Nanobody substitutions against a DUF1033 family protein

The target is a DUF1033 family protein from Planococcaceae.

Target sequence: MEWNWNKTSINLPYSYENLKTLLDTICKKENEFPQVDFCMWCDNLTMAWDEEDLDDQDQLAFGIARDIEAQWDLYWYEFYSHEQLRKMDLTKLEFPPDWFKEFAVELAEK

Starting nanobody (VHH), numbered sequentially along the chain: QGQLVESGGGLVQPGGSLRLSCADAGDLIGVLASAWYRQAPGKERELVARINGMGIINYADFVKGRFTISRDNAKSTLYLQMNSLKPEDTAMYYCARRKVGPRRPGSSYYWGQGTRVTVSA

The two are predicted to dock like this:
């Protein structure tokens, strides 16, 4: 695969199980990875699985990962321009509390 | 709601150039991931080029530097500059923008109607 992948510190393989693990982790106070790195990992998942024939579980994971990245973009561009975001340390941006919990609930529904 | 309208397709000789445009009435090109896909008759739709909200760009292998995706955030318009066109580039070209809605599993893109590109000697 010759994709130009998003840069992220998260090296887990793309799977329903790993998405669930990351979502459960990001909802906890002890989480150590930047939220932007998780969102970029989700975008990478959607690129890796683009046009793939997915079972129902993976299709749910795909849809949730897509929504996570889209919501990151929608949220921060409400407050900052492209030029401002390019200059910022994005690893310090955090959503309001509980932002990811609804995604975790949706993923657990099978 | 978004409405995507592609333009710029047409008939061109091998080696020629075209510039495709995609206007987004929803003003979300520049915020959300956007892409160009193509579909030739009898083939599955395939990604040509993608730009995410952060500006990260990906090209399919067959592009090999011939096409350039770009956007004008102020106009909410996505572009595909296609140079050195080959007969195998003949296809319907679609603009796609990441669909919003966190409660819509299985949602992929909001799609335009397409613009036809024909590369023929």
């Amino acid at each position: 695969m010759e994709w130009n992948w998003n840069k992220t510190s998260i090296n887990l393989p793309y799977s329903y199980e790993n998405l669930k693990t990351l979502l459960d982790t990001i909802c906890k106070k002890e989480n150590e990875f930047p939220q932007v790195d998780f969102c970029m990992w989700c975008d990478n998942l959607t690129m890796a699985w683009d046009e793939e024939d997915l079972d129902d579980q993976d299709q749910l994971a795909f849809g949730i990962a897509r929504d996570i990245e889209a919501q990151w973009d929608l949220y921060w561009y409400e407050f900052y321009s492209h030029e401002q975001l390019r200059k910022m340390d994005l690893t310090k941006l955090e959503f309001p509390p509980d932002w990811f919990k609804e995604f975790a609930v949706e993923l657990a529904e099978k | 709601q978004g409405q995507l309208v592609e333009s710029g397709g047409g008939l061109v000789q091998p080696g020629g150039s075209l510039r495709l445009s995609c206007a987004d009435a929803g003003d979300l090109i520049g915020v959300l991931a956007s892409a160009w896909y193509r579909q030739a008759p009898g083939k599955e739709r395939e990604l040509v080029a993608r730009i995410n909200g952060m500006g990260i760009i990906n090209y399919a292998d067959f592009v090999k530097g011939r096409f350039t995706i770009s956007r004008d955030n102020a106009k909410s318009t996505l572009y595909l500059q296609m140079n050195s066109l080959k007969p195998e580039d003949t296809a319907m070209y679609y603009c796609a923008r990441r669909k919003v809605g966190p409660r819509r599993p299985g949602s992929s893109y909001y799609w335009g109607q397409g613009t036809r590109v024909t590369v023929s000697a």

All structures and effects on binding here are computed estimates, untested by experiment.

Trial 1. The G101N variant's engagement with the target likely fades. Binder G101, in CDR3, only grazes target D67, and with asparagine there the nanobody cannot be placed reliably. So faint a contact explains little, though the loop may need glycine's backbone freedom. The starting design remains the incumbent, the best so far.

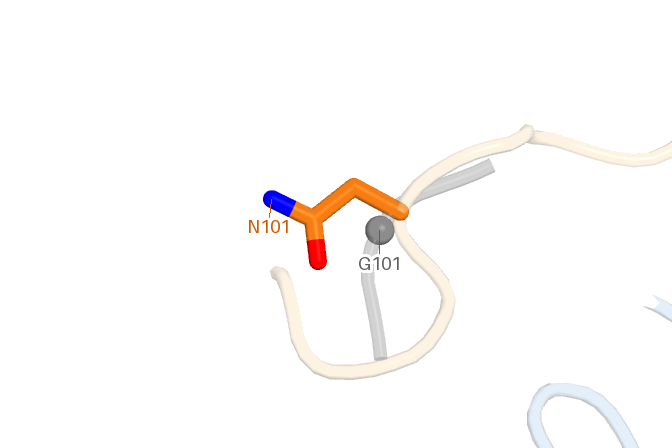
G101N laid onto the earlier design's pose, with the old side chain gray and the new one orange; target residues, blue in close-ups, are too distant to be drawn here. Each close-up shows one of several predicted models, with close polar atoms joined by dashes; some don't hold up in repeat predictions, and the text doesn't count them.

Trial 2. Our model suggests that L32M hinders recognition of the target. In CDR1, L32 rests against target A70 and L74, whereas the methionine variant has no dependable pose. Both side chains are hydrophobic, so this helical patch may prefer leucine's compact, branched shape to a longer, more flexible chain. Leucine stays.

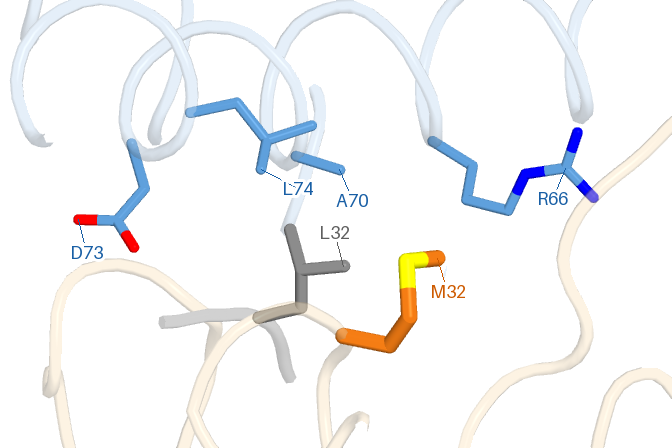
L32M beside target R66, A70, D73 and L74.

Trial 3. In the presence of V31I and R98G, predicted binding appears diminished. V31 in CDR1 lies against target D73, L74 and Y77. R98 in CDR3 forms salt bridges with target D43 and E69, hydrogen-bonds to T46, and touches R66 and A70. The variant's placement is uncertain. Losing arginine's polar network is the likelier cause, but this trial cannot separate the substitutions, and neither is kept.

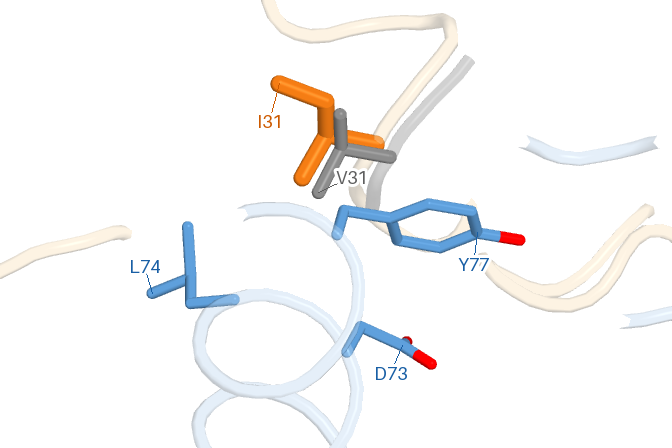
V31I with target D73, L74 and Y77.

Trial 4. The binder with K99P is expected to bind more avidly than the incumbent. K99 in CDR3 makes no lasting contact, while proline packs against target R66. Its ring may steady the loop, and removing a positive charge near an arginine could also help. K99P is carried forward in the new incumbent.

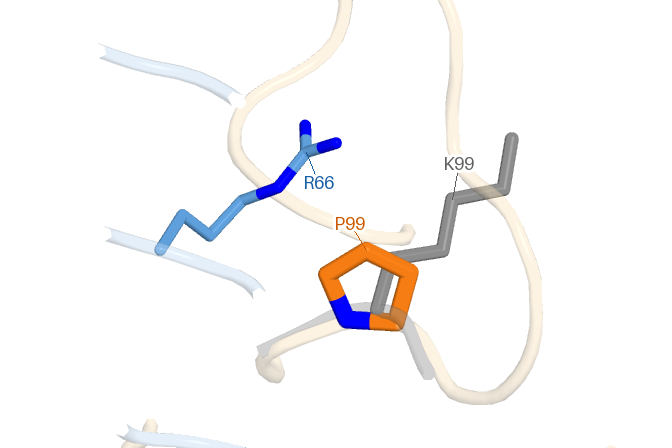
K99P next to target R66.

Trial 5. The computed affinity of the A33D variant comes out far behind the incumbent's. A33 in CDR1 just brushes target D73, and the variant cannot be positioned with confidence. Aspartate would bring a negative charge close to that acidic residue, making repulsion a plausible explanation. Alanine stays.

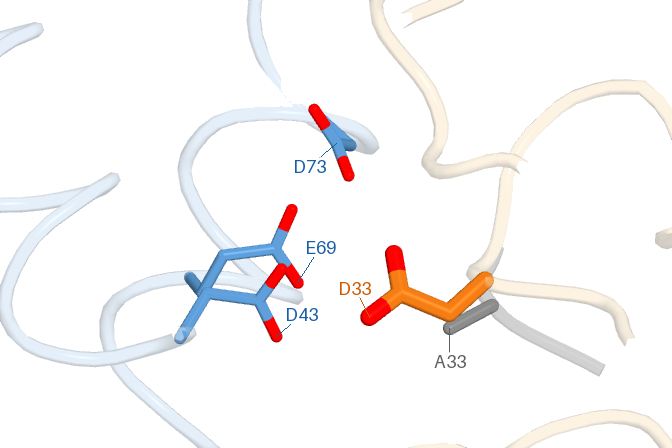
A33D with target D43, E69 and D73.

Trial 6. The S107M variant's engagement with the target likely fades sharply. This CDR3 position hydrogen-bonds to target R66 through its backbone, and methionine preserves that bond. Over in CDR2, however, binder I56 loses contact with target N4. A bulkier side chain may shift how the nanobody sits, but the local contacts do not explain so large a drop. Serine is retained.

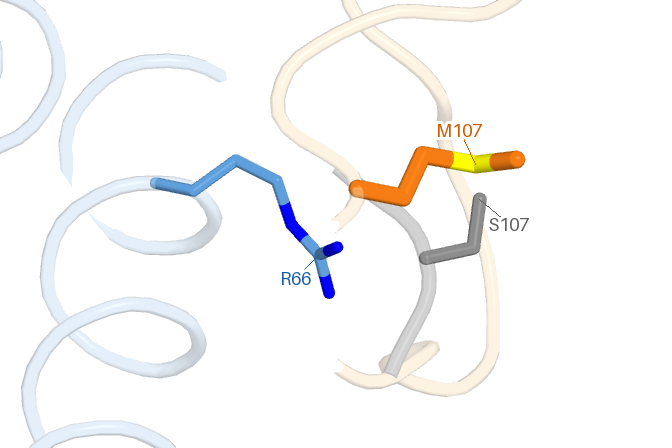
S107M beside target R66.

Trial 7. Our model suggests that N58L greatly hinders recognition of the target. N58 in CDR2 lies against target W3 and N4 and hydrogen-bonds to the N4 backbone. Leucine keeps the packing, but its side chain cannot make the bond. Binder L47 also parts from target W3, and binder I56 and I57 from target N4, although binder M54 gains contact with target L90. The asparagine amide probably helps hold the target's N-terminal loop in place, and N58 stays.

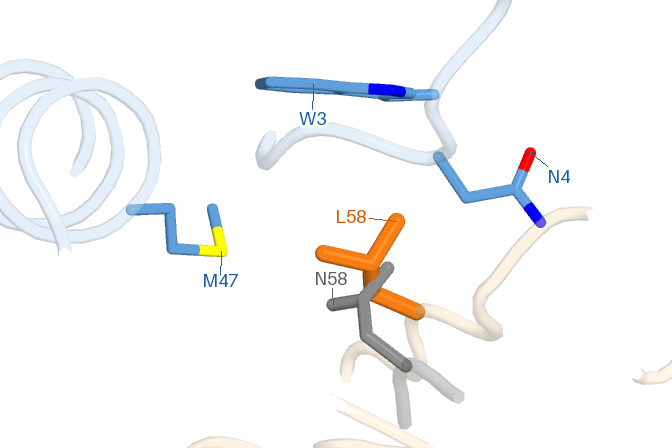
N58L with target W3, N4 and M47.

Trial 8. With N58F and S108W together, modeled binding appears greatly diminished. Phenylalanine removes the amide that bonds to target N4, while tryptophan replaces a small CDR3 serine lying against target F62. No reliable arrangement emerges for the complex. A lost hydrogen bond, crowding or both could be responsible, and the pair is set aside.

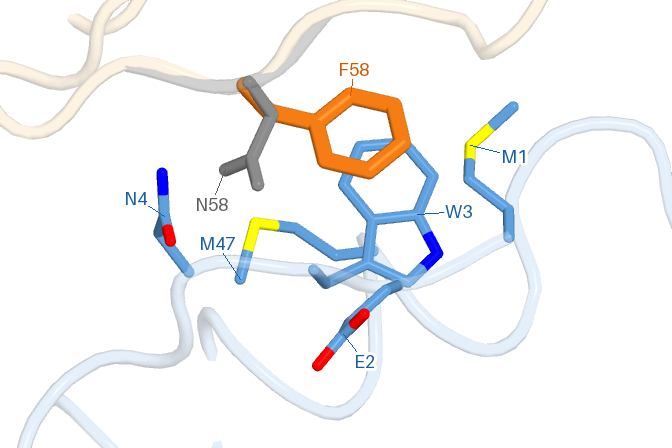
N58F laid onto the earlier design's pose, with target M1, E2, W3, N4 and M47.

Trial 9. The binder with R103F is predicted to bind more avidly than the incumbent. In the incumbent, R103 of CDR3 only skims target R66 and D67, whereas phenylalanine settles against target E106. The arginine makes no salt bridge, so a ring that can cover the nonpolar parts of nearby side chains may be more useful here. R103F joins K99P in the incumbent.

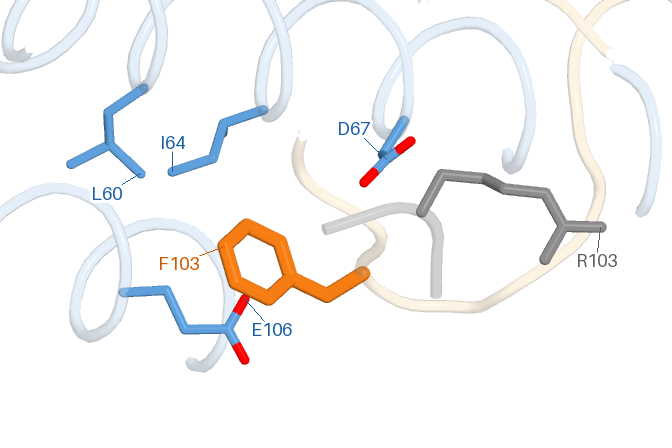
R103F, with the old binder laid onto the new pose, among target L60, I64, D67 and E106.

Trial 10. The predicted affinity of the variant with A33R and N58R comes out far behind the incumbent's. Binder A33 sits at the edge of target D73, and binder N58 holds target W3 and N4; where the arginines would lie is unresolved. Although a positive charge might seem to suit target D73, either long side chain could be hard to accommodate, and the asparagine amide is again missing. Neither substitution is kept.

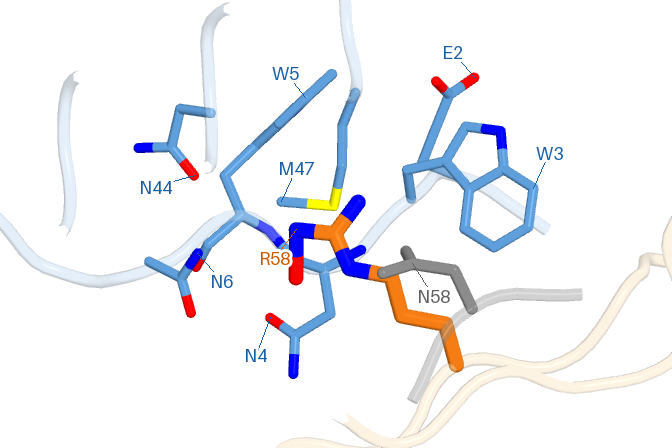
N58R near target W3, N4, N6, N44 and M47.

Trial 11. The S108P variant's engagement with the target likely falls away steeply. Binder S108 touches target F62, and the proline variant finds no trustworthy pose. Proline restricts the backbone and removes its amide hydrogen, which may suit position 99 yet distort this part of CDR3. Serine stays.

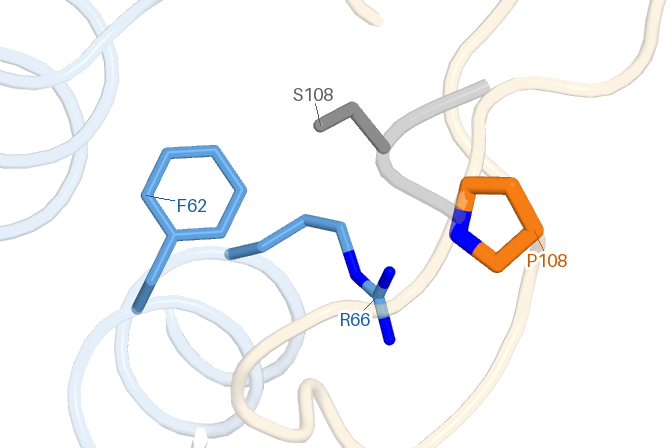
S108P laid onto the earlier design's pose, beside target F62 and R66.

Trial 12. Our model suggests that R50L strongly hinders recognition of the target. R50 in CDR2 forms a salt bridge with target D43 and leans on M47. Leucine gives up both and touches target W3 instead, while binder I56 gains contact with target N6. The new packing apparently cannot make up for the charge pair, and arginine is retained.

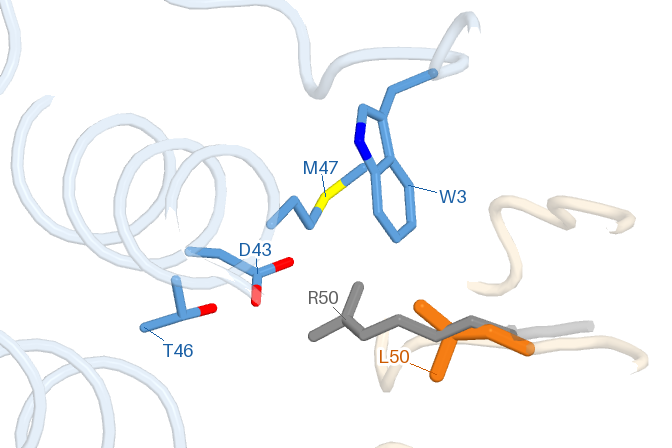
R50L with target W3, D43, T46 and M47.

Trial 13. In the presence of N52E and P105G, computed binding appears much diminished. N52 in CDR2 hydrogen-bonds to target N6 and D43, whereas glutamate puts a negative charge near target D43, E69 and D73. In CDR3, P105 has no persistent contact, and glycine scarcely reaches target Q59. Repulsion is the likelier explanation, though a looser loop may contribute. The incumbent stands.

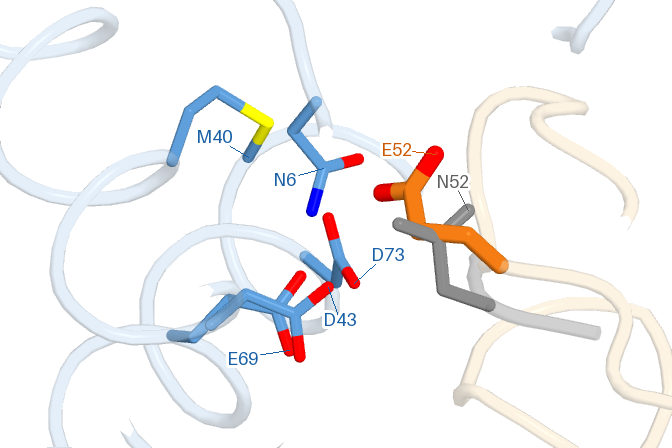
N52E among target N6, M40, D43, E69 and D73.

Trial 14. The binder with V31I and R104D is expected to bind far more avidly than the incumbent. Like valine, I31 contacts target D73, L74 and Y77, and D104 in CDR3 keeps the backbone hydrogen bond to target R66. What is new is a hydrogen bond between the backbones of binder P105 and target G63. Isoleucine may fill its patch better, and aspartate may sit more comfortably than arginine near target R66, but this trial cannot divide the credit. Both enter the incumbent, and the result points toward R98G as the liability in trial 3.

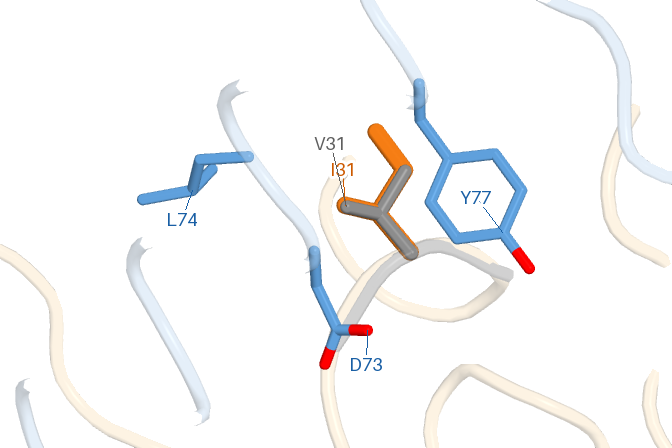
V31I against target D73, L74 and Y77.

Trial 15. The modeled affinity of the variant with M54F and S107R comes out far behind the incumbent's. In CDR2, M54 touches target W72, and phenylalanine extends this to M40 and L90. Binder R107 keeps the backbone bond to target R66. Elsewhere, binder framework residues Y37 and R45 lose their packing and salt bridge with target E51, and binder P105 loses its bond to target G63. Added bulk at either site, or positive charge near target R66, may shift the binder. Both substitutions are dropped.

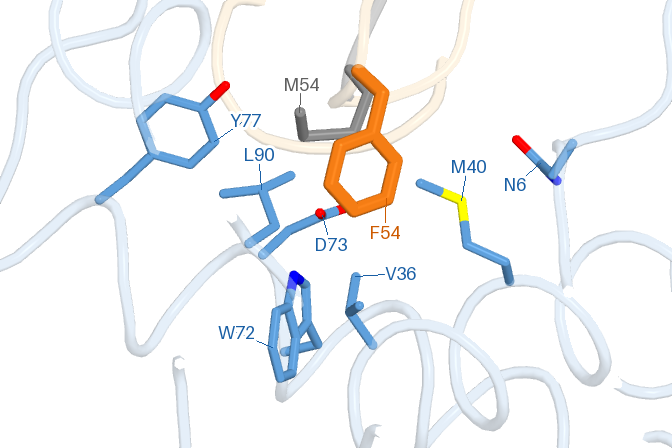
M54F surrounded by target residues including M40, W72, Y77 and L90.

Trial 16. The D104S variant's engagement with the target likely fades sharply. Serine retains the backbone bond to target R66, yet binder P105 loses its bond to target G63, and binder Y37 and R45 part from target E51. This lone substitution suggests that aspartate itself matters, perhaps because its charge helps position CDR3 near target R66. It leaves the contribution of V31I open. D104 stays.

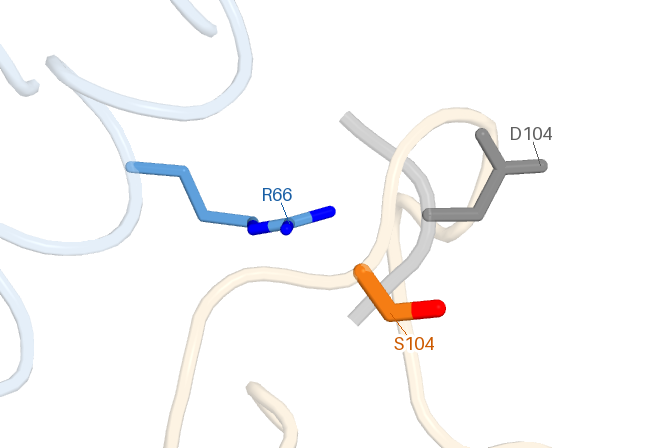
D104S next to target R66.

Trial 17. Our model suggests that L32N with I56W severely hinders recognition of the target. Binder L32 covers target A70 and L74, and I56 in CDR2 rests on target N4; the variant's contacts cannot be assigned reliably. Asparagine would put a polar group on a hydrophobic patch, and tryptophan could crowd the target's N-terminal loop. Either might explain the result, and neither is kept.

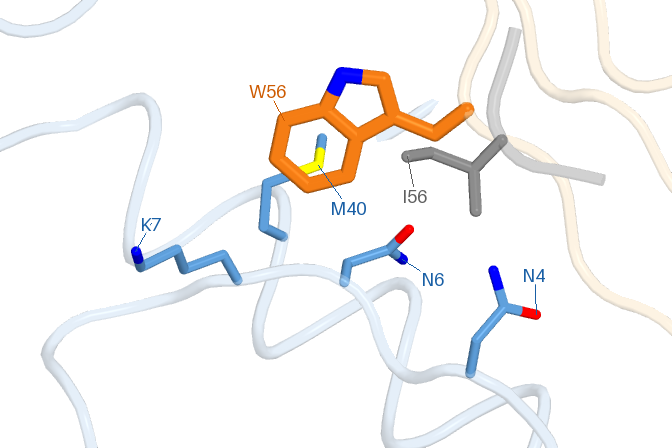
I56W with target N4, N6, K7 and M40.

Trial 18. With I57V and S107G, predicted binding appears diminished. Both positions keep their backbone hydrogen bonds, V57 in CDR2 to target N4 and G107 in CDR3 to target R66. Binder R98 gains contact with target A70, but binder F103 leaves target R66, where it rests in the incumbent, and binder P105 loses its bond to target G63. Glycine may loosen CDR3, although the valine's effect cannot be separated. The incumbent is unchanged.

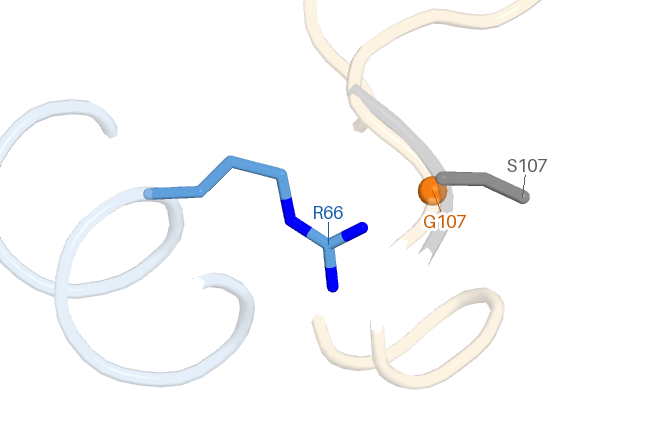
S107G beside target R66.

The best design overall comes from trial 14 and carries V31I, K99P, R103F and R104D. It is predicted to bind far better than the start, and its interface is modeled with confidence.

Final sequence: QGQLVESGGGLVQPGGSLRLSCADAGDLIGILASAWYRQAPGKERELVARINGMGIINYADFVKGRFTISRDNAKSTLYLQMNSLKPEDTAMYYCARRPVGPFDPGSSYYWGQGTRVTVSA

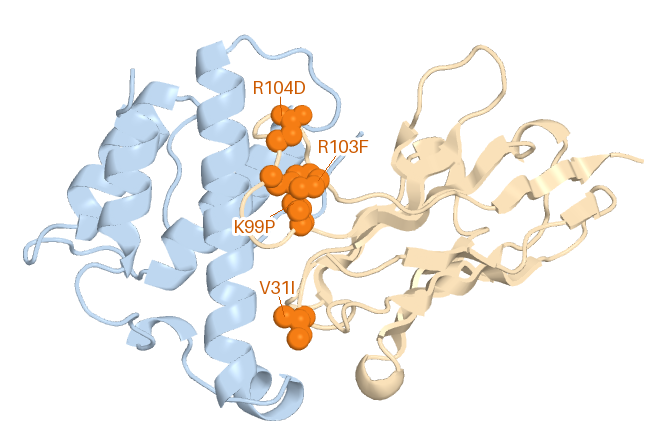
The whole final complex, with the target pale blue, the binder pale orange and the side chains that differ from the start as orange spheres.

The predictions favor a binder that meets the target's acidic patch around D43 with positive charges and hydrogen-bond donors, here R50, R98 and N52. Nearby, they favor branched hydrophobic side chains at binder positions 31 and 32, covering target A70, L74 and Y77, and a small alanine at 33. The target's N-terminal loop appears best served by binder N58, whose amide bonds to its backbone, supported by binder L47, I56 and I57. Binder M54 rests on target W72, while framework Y37 and R45 engage target D50 and E51.

Around target R66, the predictions favor a CDR3 with proline at 99, an aromatic ring at 103, aspartate at 104 and serines at 107 and 108. Side chains seem to matter here even when the contact runs through the backbone. The changes to avoid, on these predictions, are an acid at binder position 33 and probably 52, loss of arginine at 50 and probably 98, loss of the amide at 58, methionine at 32, bulk at 107 and proline at 108.